The target is an OsmC family peroxiredoxin from Acidianus.

Target sequence: MEFIINLYGNSENPVVEIHGKKSSINELYKEGPLYAFLLSIPHCIITMFEHLAKKEGIQVKVCKVRSTYYLDDSLLLLGKYAIKNIKIEIYGDCDKEELKELVEKFKQNCPIYLSLSDKIQLLPYVD

Starting minibinder: GNVFDLIMDIRELILRGVSAGKSDRAIYRAGERLIARFARRNGYTLDQYEDARDNMMKLVKTLYPIAMRLKREAEANN

All structures and binding outcomes here are computational predictions, and none has been measured.

## Mutant 1: Asn2Phe + Ala52Leu

In the starting binder, loop residue Asn2 rests against target Tyr35, and Ala52 in helix 3 grazes target His19. Predicted affinity is essentially unchanged, so the starting design remains the parent sequence. Neither larger side chain makes more than a glancing contact, and binder Val3 loses a backbone hydrogen bond to target Tyr35. The added hydrophobic surface apparently goes unused.

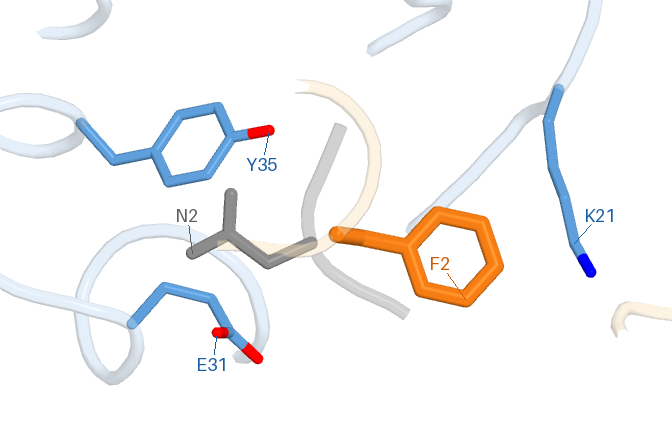
Asn2Phe near target Lys21, Glu31 and Tyr35, with the old side chain gray, the new one orange and target residues blue. These views use one predicted model apiece and draw its polar contacts as dashes; the text goes by what most predictions agree on, which may be fewer bonds.

## Mutant 2: Phe4Ile + Leu63Phe + Arg69Leu

Phe4 in helix 1 sits among target Phe3, Leu34, Tyr35, Leu38 and Tyr81. In helix 3, Leu63 meets target Asp73 and Leu77, while Arg69 skims target Ser74. Predicted affinity decreases sharply. The mutant cannot be placed reliably on the target, so there are no new contacts to interpret and no way to single out one mutation.

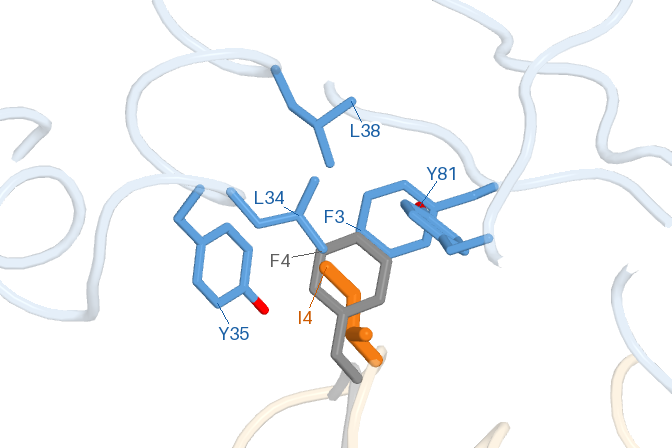
Phe4Ile with target Phe3, Leu34, Tyr35, Leu38 and Tyr81.

## Mutant 3: Asn42Tyr + Leu59Ala

Asn42 in helix 2 has a backbone hydrogen bond to target Lys21, and Leu59 in helix 3 leans on target Met1. Predicted affinity holds about level, and the parent sequence stays. Tyr42 lies against target His19 and Lys21, and Ala59 still reaches target Met1. Binder Val3 gains contacts while Phe4 and Arg11 lose some, so the changes may cancel.

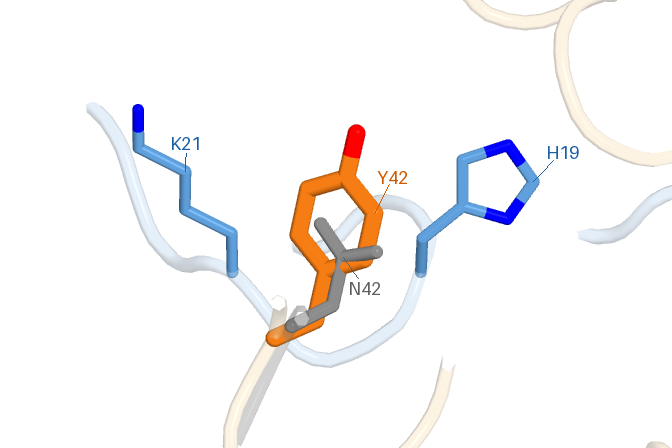
Asn42Tyr beside target His19 and Lys21, with the old binder superimposed on the new pose.

## Mutant 4: Leu59Lys + Leu70Phe

Both leucines are in helix 3, Leu59 against target Met1 and Leu70 just within reach of target Leu77. The pair decreases predicted affinity. Lys59 keeps its neighbor and hydrogen bonds to the backbone of target Glu2, while Phe70 contacts target Ser74 and Leu77. These gains don't explain the result, though partly burying a lysine's charge could cost more than a hydrogen bond repays.

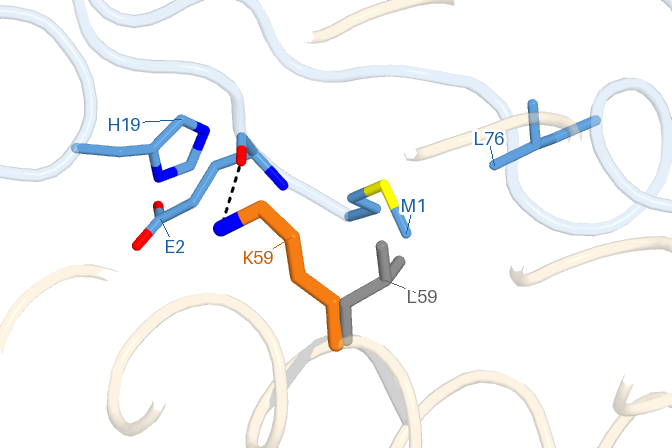
Leu59Lys with target Met1, Glu2, His19 and Leu76.

## Mutant 5: Phe4Leu + Ala52Leu

Phe4 occupies the hydrophobic pocket around target Phe3, Tyr35 and Tyr81, and Ala52 brushes target His19. Predicted affinity increases, and both mutations enter the parent sequence. Leu4 gives up target Leu38 but keeps the other pocket contacts and the backbone hydrogen bond to target Tyr81. Leu52 still makes little contact and brought no gain in mutant 1, so a better fit at position 4 is the likelier cause, although it is not tested alone.

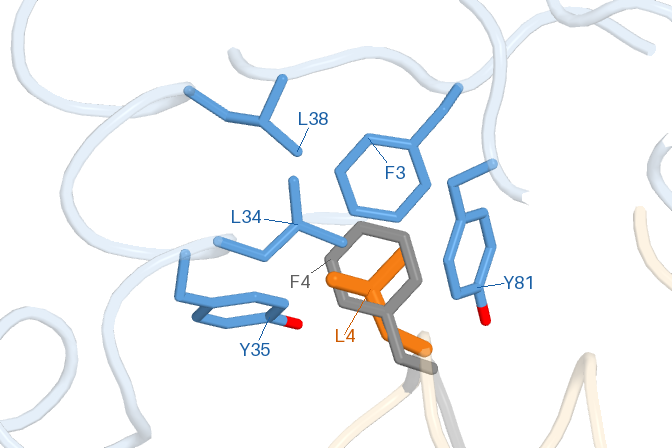
Phe4Leu among target Phe3, Leu34, Tyr35, Leu38 and Tyr81.

## Mutant 6: Asn2Arg + Arg11Ile

Asn2 now hydrogen bonds to target Glu31 as well as touching Tyr35. Arg11 in helix 1 lies along target Leu77 and Gly79, bonding to the Leu77 backbone. Here predicted affinity decreases. Arg2 hardly engages the target, and Ile11 contacts target Leu76 and Leu77 but has no side-chain donor. Losing the two hydrogen bonds probably outweighs the new hydrophobic contact.

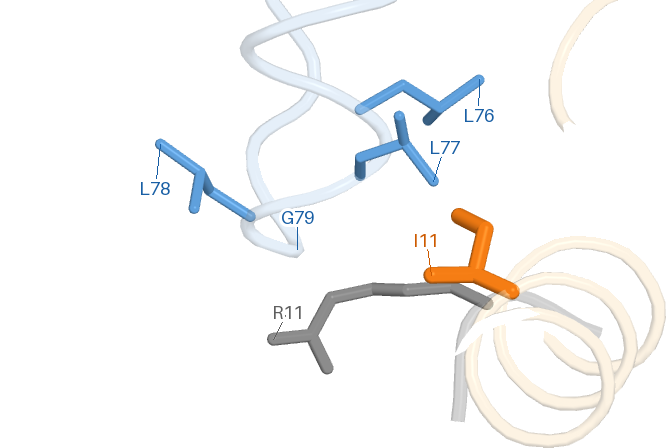
Arg11Ile beside target Leu76, Leu77, Leu78 and Gly79.

## Mutant 7: Leu4Phe + Met56Leu

Leu4 sits in the target's aromatic pocket, and Met56 in helix 3 touches target His19. The result is a decrease in predicted affinity. Phe4 regains target Leu38, whereas Leu56 leaves the histidine and only grazes target Met1. This fits a preference for leucine at position 4, but the lost methionine contact could also be responsible.

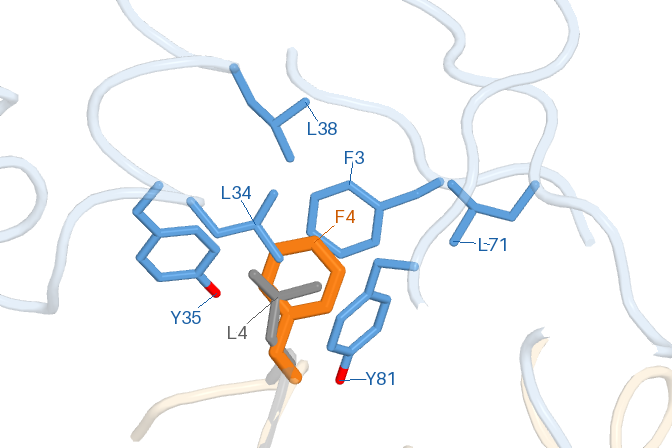
Leu4Phe among target Phe3, Leu34, Tyr35, Leu38, Leu71 and Tyr81.

## Mutant 8: Ile7Met + Asn55Thr + Thr62Ser

Ile7 in helix 1 contacts target Met1, Phe3 and Leu76. Along helix 3, Asn55 meets target His19 and Thr62 meets target Asp73. Predicted affinity increases, and all three mutations are carried forward. Met7 retains target Met1 and Leu76, Thr55 adds target Met1, and Ser62 hydrogen bonds to target Asp73. Binder Met8 and Ile66 also gain contacts. Pairing a hydroxyl with the carboxylate and packing more closely nearby may both help, but the effects can't be separated.

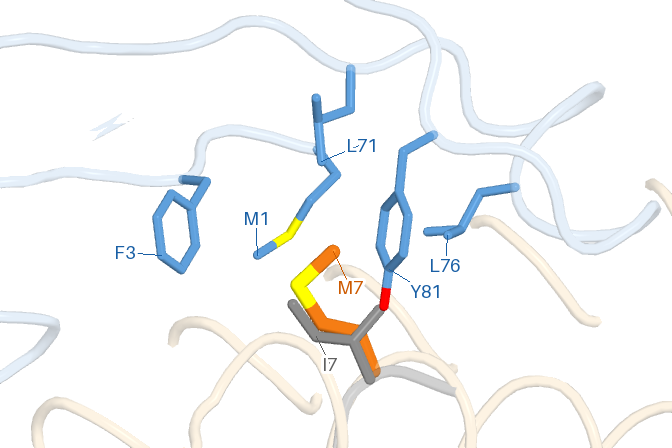
Ile7Met with target Met1, Phe3, Leu71, Leu76 and Tyr81.

## Mutant 9: Leu15Gly + Asp51Tyr

Leu15 in helix 1 rests on target Leu77, while Asp51 in helix 3 touches target His19 and bonds to the backbone of target Gly20. With these mutations, predicted affinity decreases. Gly15 makes no lasting contact, Tyr51 touches both neighbors without the hydrogen bond, and binder Arg11 and Gln48 lose their bonds to the target backbone. Besides these losses, glycine may loosen helix 1.

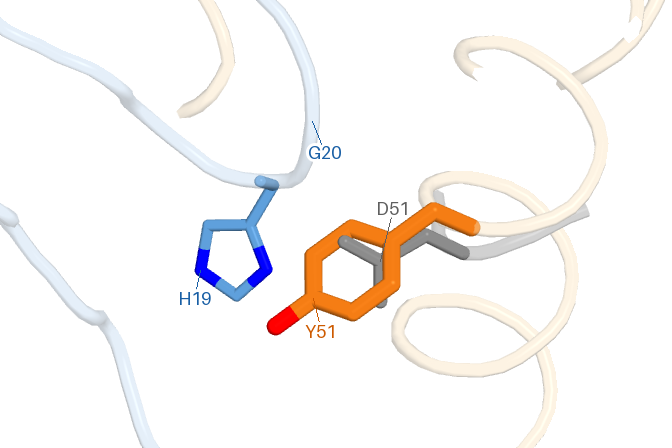
Asp51Tyr next to target His19 and Gly20.

## Mutant 10: Tyr44Phe + Leu63Val + Ala67Gly

Loop residue Tyr44 lies against target Lys21. Leu63 and Ala67 both contact target Leu77, with Leu63 also reaching target Asp73. Predicted affinity decreases. Phe44 and Val63 keep the same partners, but Gly67 nearly loses the leucine, and binder Asp51 shifts its hydrogen bond from target Gly20 to His19. Thinner cover over target Leu77 is a plausible cause, as is the lower helix propensity of valine and glycine.

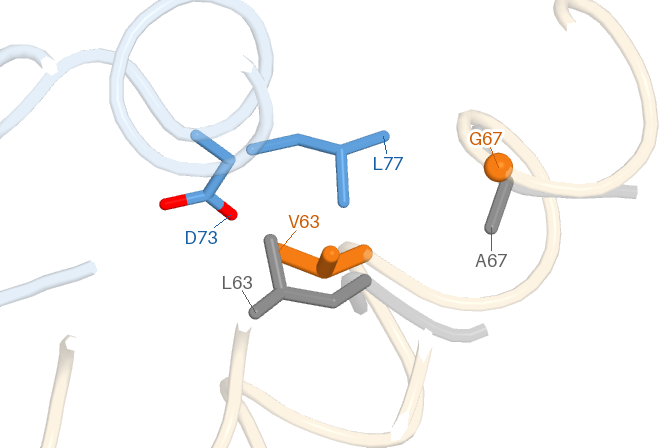
Leu63Val + Ala67Gly facing target Asp73 and Leu77.

## Mutant 11: Leu59Asn + Arg69Asn

Leu59 now spans target Met1 and Leu76, and Arg69 has only a passing contact with target Ser74. This combination decreases predicted affinity. Asn59 bonds to the backbone of target Glu2 but loses Leu76, Asn69 has no stable partner, and binder Leu4 lets go of target Tyr81. As in mutant 4, a polar group at position 59 seems a poor trade for leucine, even when it finds a hydrogen bond.

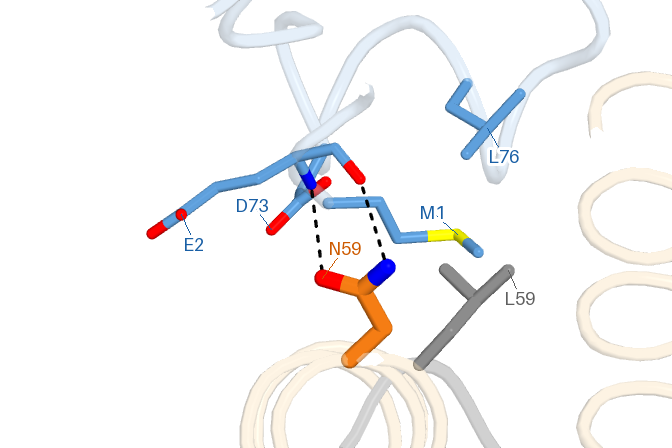
Leu59Asn with target Met1, Glu2, Asp73 and Leu76.

## Mutant 12: Arg11Gly + Tyr44Arg

Arg11 bonds to the backbone of target Leu77 and touches Gly79, while Tyr44 flanks target Lys21. A decrease in predicted affinity follows. Arg44 gains hydrogen bonds to the backbone of target Ile18 and His19, but Gly11 scarcely reaches the target. Together with mutant 6, this suggests that Arg11 is worth keeping, though neither mutant changes it alone.

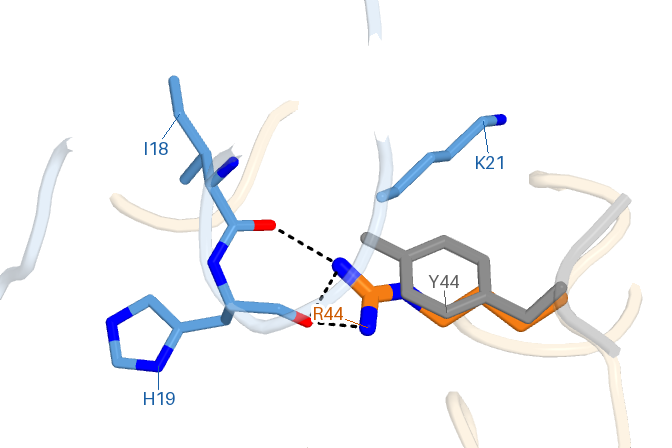
Tyr44Arg near target Ile18, His19 and Lys21.

## Mutant 13: Val3Glu + Ile66Arg

Val3 in helix 1 contacts target Phe3 and Ile18, and Ile66 in helix 3 lies over target Asp73, Ser74 and Leu77. Predicted affinity increases, making this the parent sequence. Glu3 keeps valine's partners and hydrogen bonds to target Tyr35. Arg66 bonds to target Ser74 and sits against Asp73, whose charge it complements. Binder Leu4 and Met7 gain contacts too, although some hydrogen bonds elsewhere disappear. Both new side chains may suit these sites because their stems can pack while their tips reach a hydroxyl.

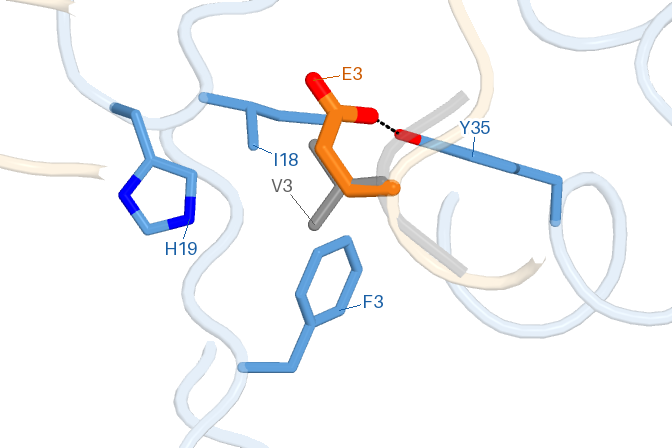
Val3Glu with target Phe3, Ile18, His19 and Tyr35.

## Mutant 14: Gln48Glu + Arg66Ile + Ala67Leu

Gln48 in helix 3 bonds to the backbone of target Gly20 and touches Lys21. Arg66 engages target Asp73 and Ser74, and Ala67 abuts target Leu77. There is a large decrease in predicted affinity. Glu48 forms a salt bridge with target Lys21 but loses the backbone bond, and Ile66 cannot bond to the serine. Leu67 stays on target Leu77 while binder Leu15 comes off it, so crowding may add to the cost of the lost bonds.

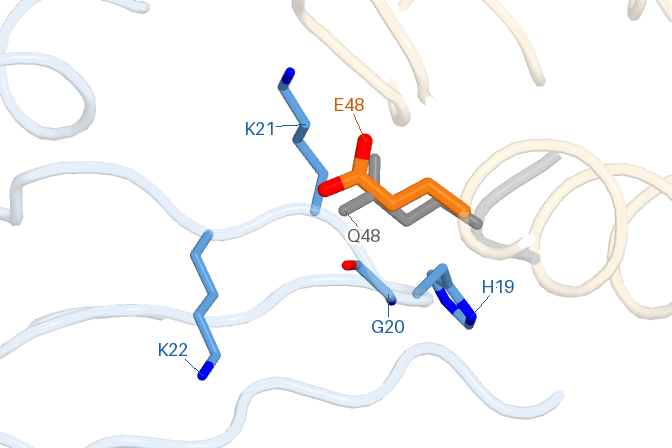
Gln48Glu beside target His19, Gly20, Lys21 and Lys22.

## Mutant 15: Met7Ile + Arg41Glu + Arg66Ile

Met7 now reaches target Met1, Phe3, Leu71 and Leu76. Arg41 in helix 2 has no consistent target contact, and Arg66 bonds to target Ser74. Predicted affinity decreases. Ile7 exchanges target Phe3 and Leu71 for Tyr81, and Ile66 swaps the hydrogen bond for contact with target Leu77. Methionine's reach and arginine's polar tip may both be missed, and an indirect effect of Glu41 can't be excluded.

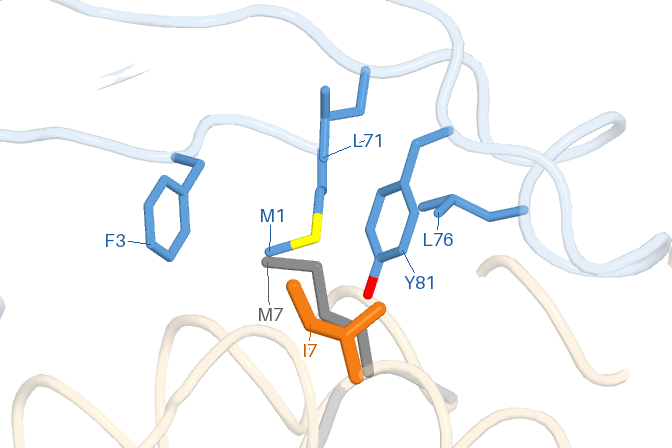
Met7Ile among target Met1, Phe3, Leu71, Leu76 and Tyr81.

## Mutant 16: Asn2Gln + Asp51Thr + Arg66Pro

Asn2 touches target Glu31 and Tyr35, Asp51 hydrogen bonds to target His19, and Arg66 holds target Asp73 and Ser74. Predicted affinity decreases steeply. Gln2 makes only faint contact, Thr51 meets target His19 and Gly20 without a hydrogen bond, and Pro66 touches only target Leu77. Proline lacks a backbone NH, so it probably disturbs helix 3 as well.

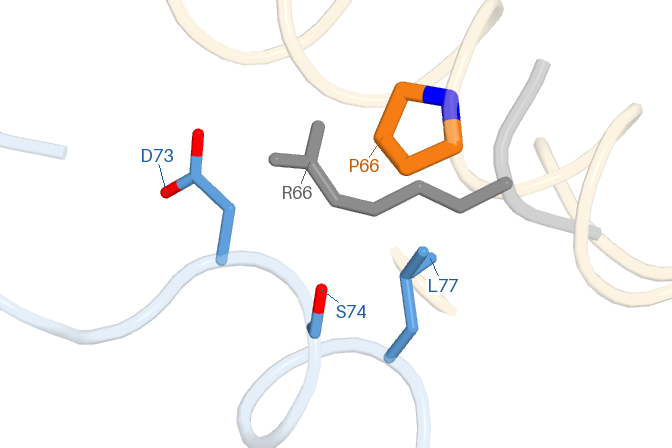
Arg66Pro facing target Asp73, Ser74 and Leu77.

## Mutant 17: Tyr44Phe + Leu59Pro

Tyr44 sits beside target Lys21, and Leu59 bridges target Met1 and Leu76. The mutations greatly decrease predicted affinity. Phe44 keeps the lysine contact, but Pro59 retains only target Met1, and binder Glu3, Met7 and Leu15 each lose a partner. The likeliest explanation is that proline distorts helix 3 and unsettles helix 1 with it, although Tyr44Phe may contribute.

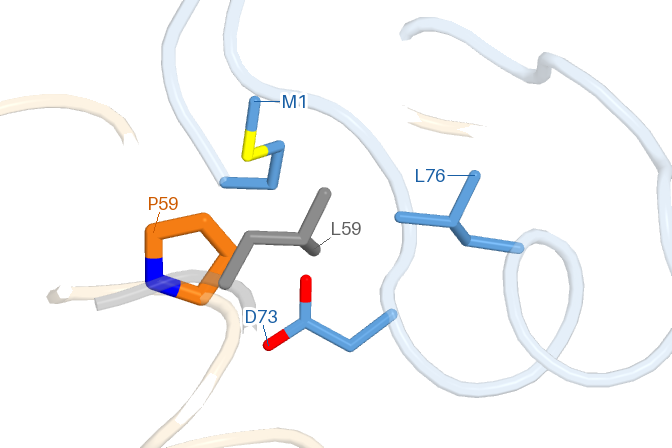
Leu59Pro with target Met1, Asp73 and Leu76.

## The final design

Mutant 13 is the best overall, with a large increase in predicted affinity over the start. It carries Val3Glu + Phe4Leu + Ile7Met + Ala52Leu + Asn55Thr + Thr62Ser + Ile66Arg, and its interface is modelled with confidence.

Final sequence: GNELDLMMDIRELILRGVSAGKSDRAIYRAGERLIARFARRNGYTLDQYEDLRDTMMKLVKSLYPRAMRLKREAEANN

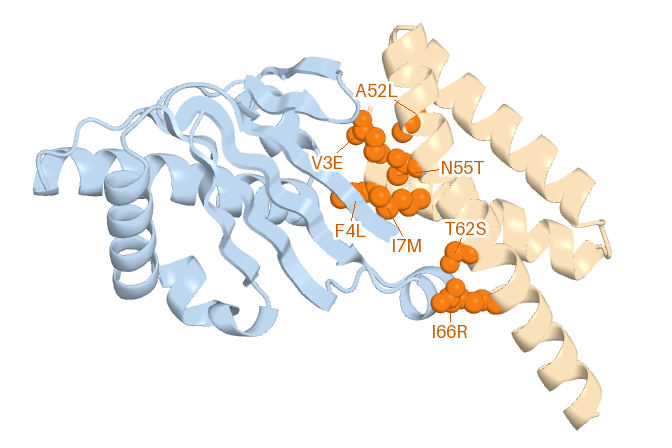
The final complex, with the target pale blue, the binder pale orange and side chains that differ from the start as orange spheres.

## What this target wants

The predictions favor a hydrophobic face built from binder helices 1 and 3. Leu4 fills the pocket of target Phe3, Leu34, Tyr35, Leu38 and Tyr81. Flexible Met7 and nonpolar Leu59 cover target Met1 and Leu76, while Leu15, Leu63, Leu70 and a small Ala67 surround target Leu77.

Around that face, they favor polar side chains with specific partners: Glu3 with target Tyr35, Asp51 with target His19, Ser62 with target Asp73 and Arg66 with target Ser74. Arg11 and Gln48 supply hydrogen bonds to the target backbone at Leu77 and Gly20, respectively.

They disfavor proline in helix 3, glycine at helical contact positions, lysine or asparagine at position 59, and giving up those hydrogen bonds for hydrophobic contact. Since every mutant combines mutations, these preferences for individual positions remain inferences.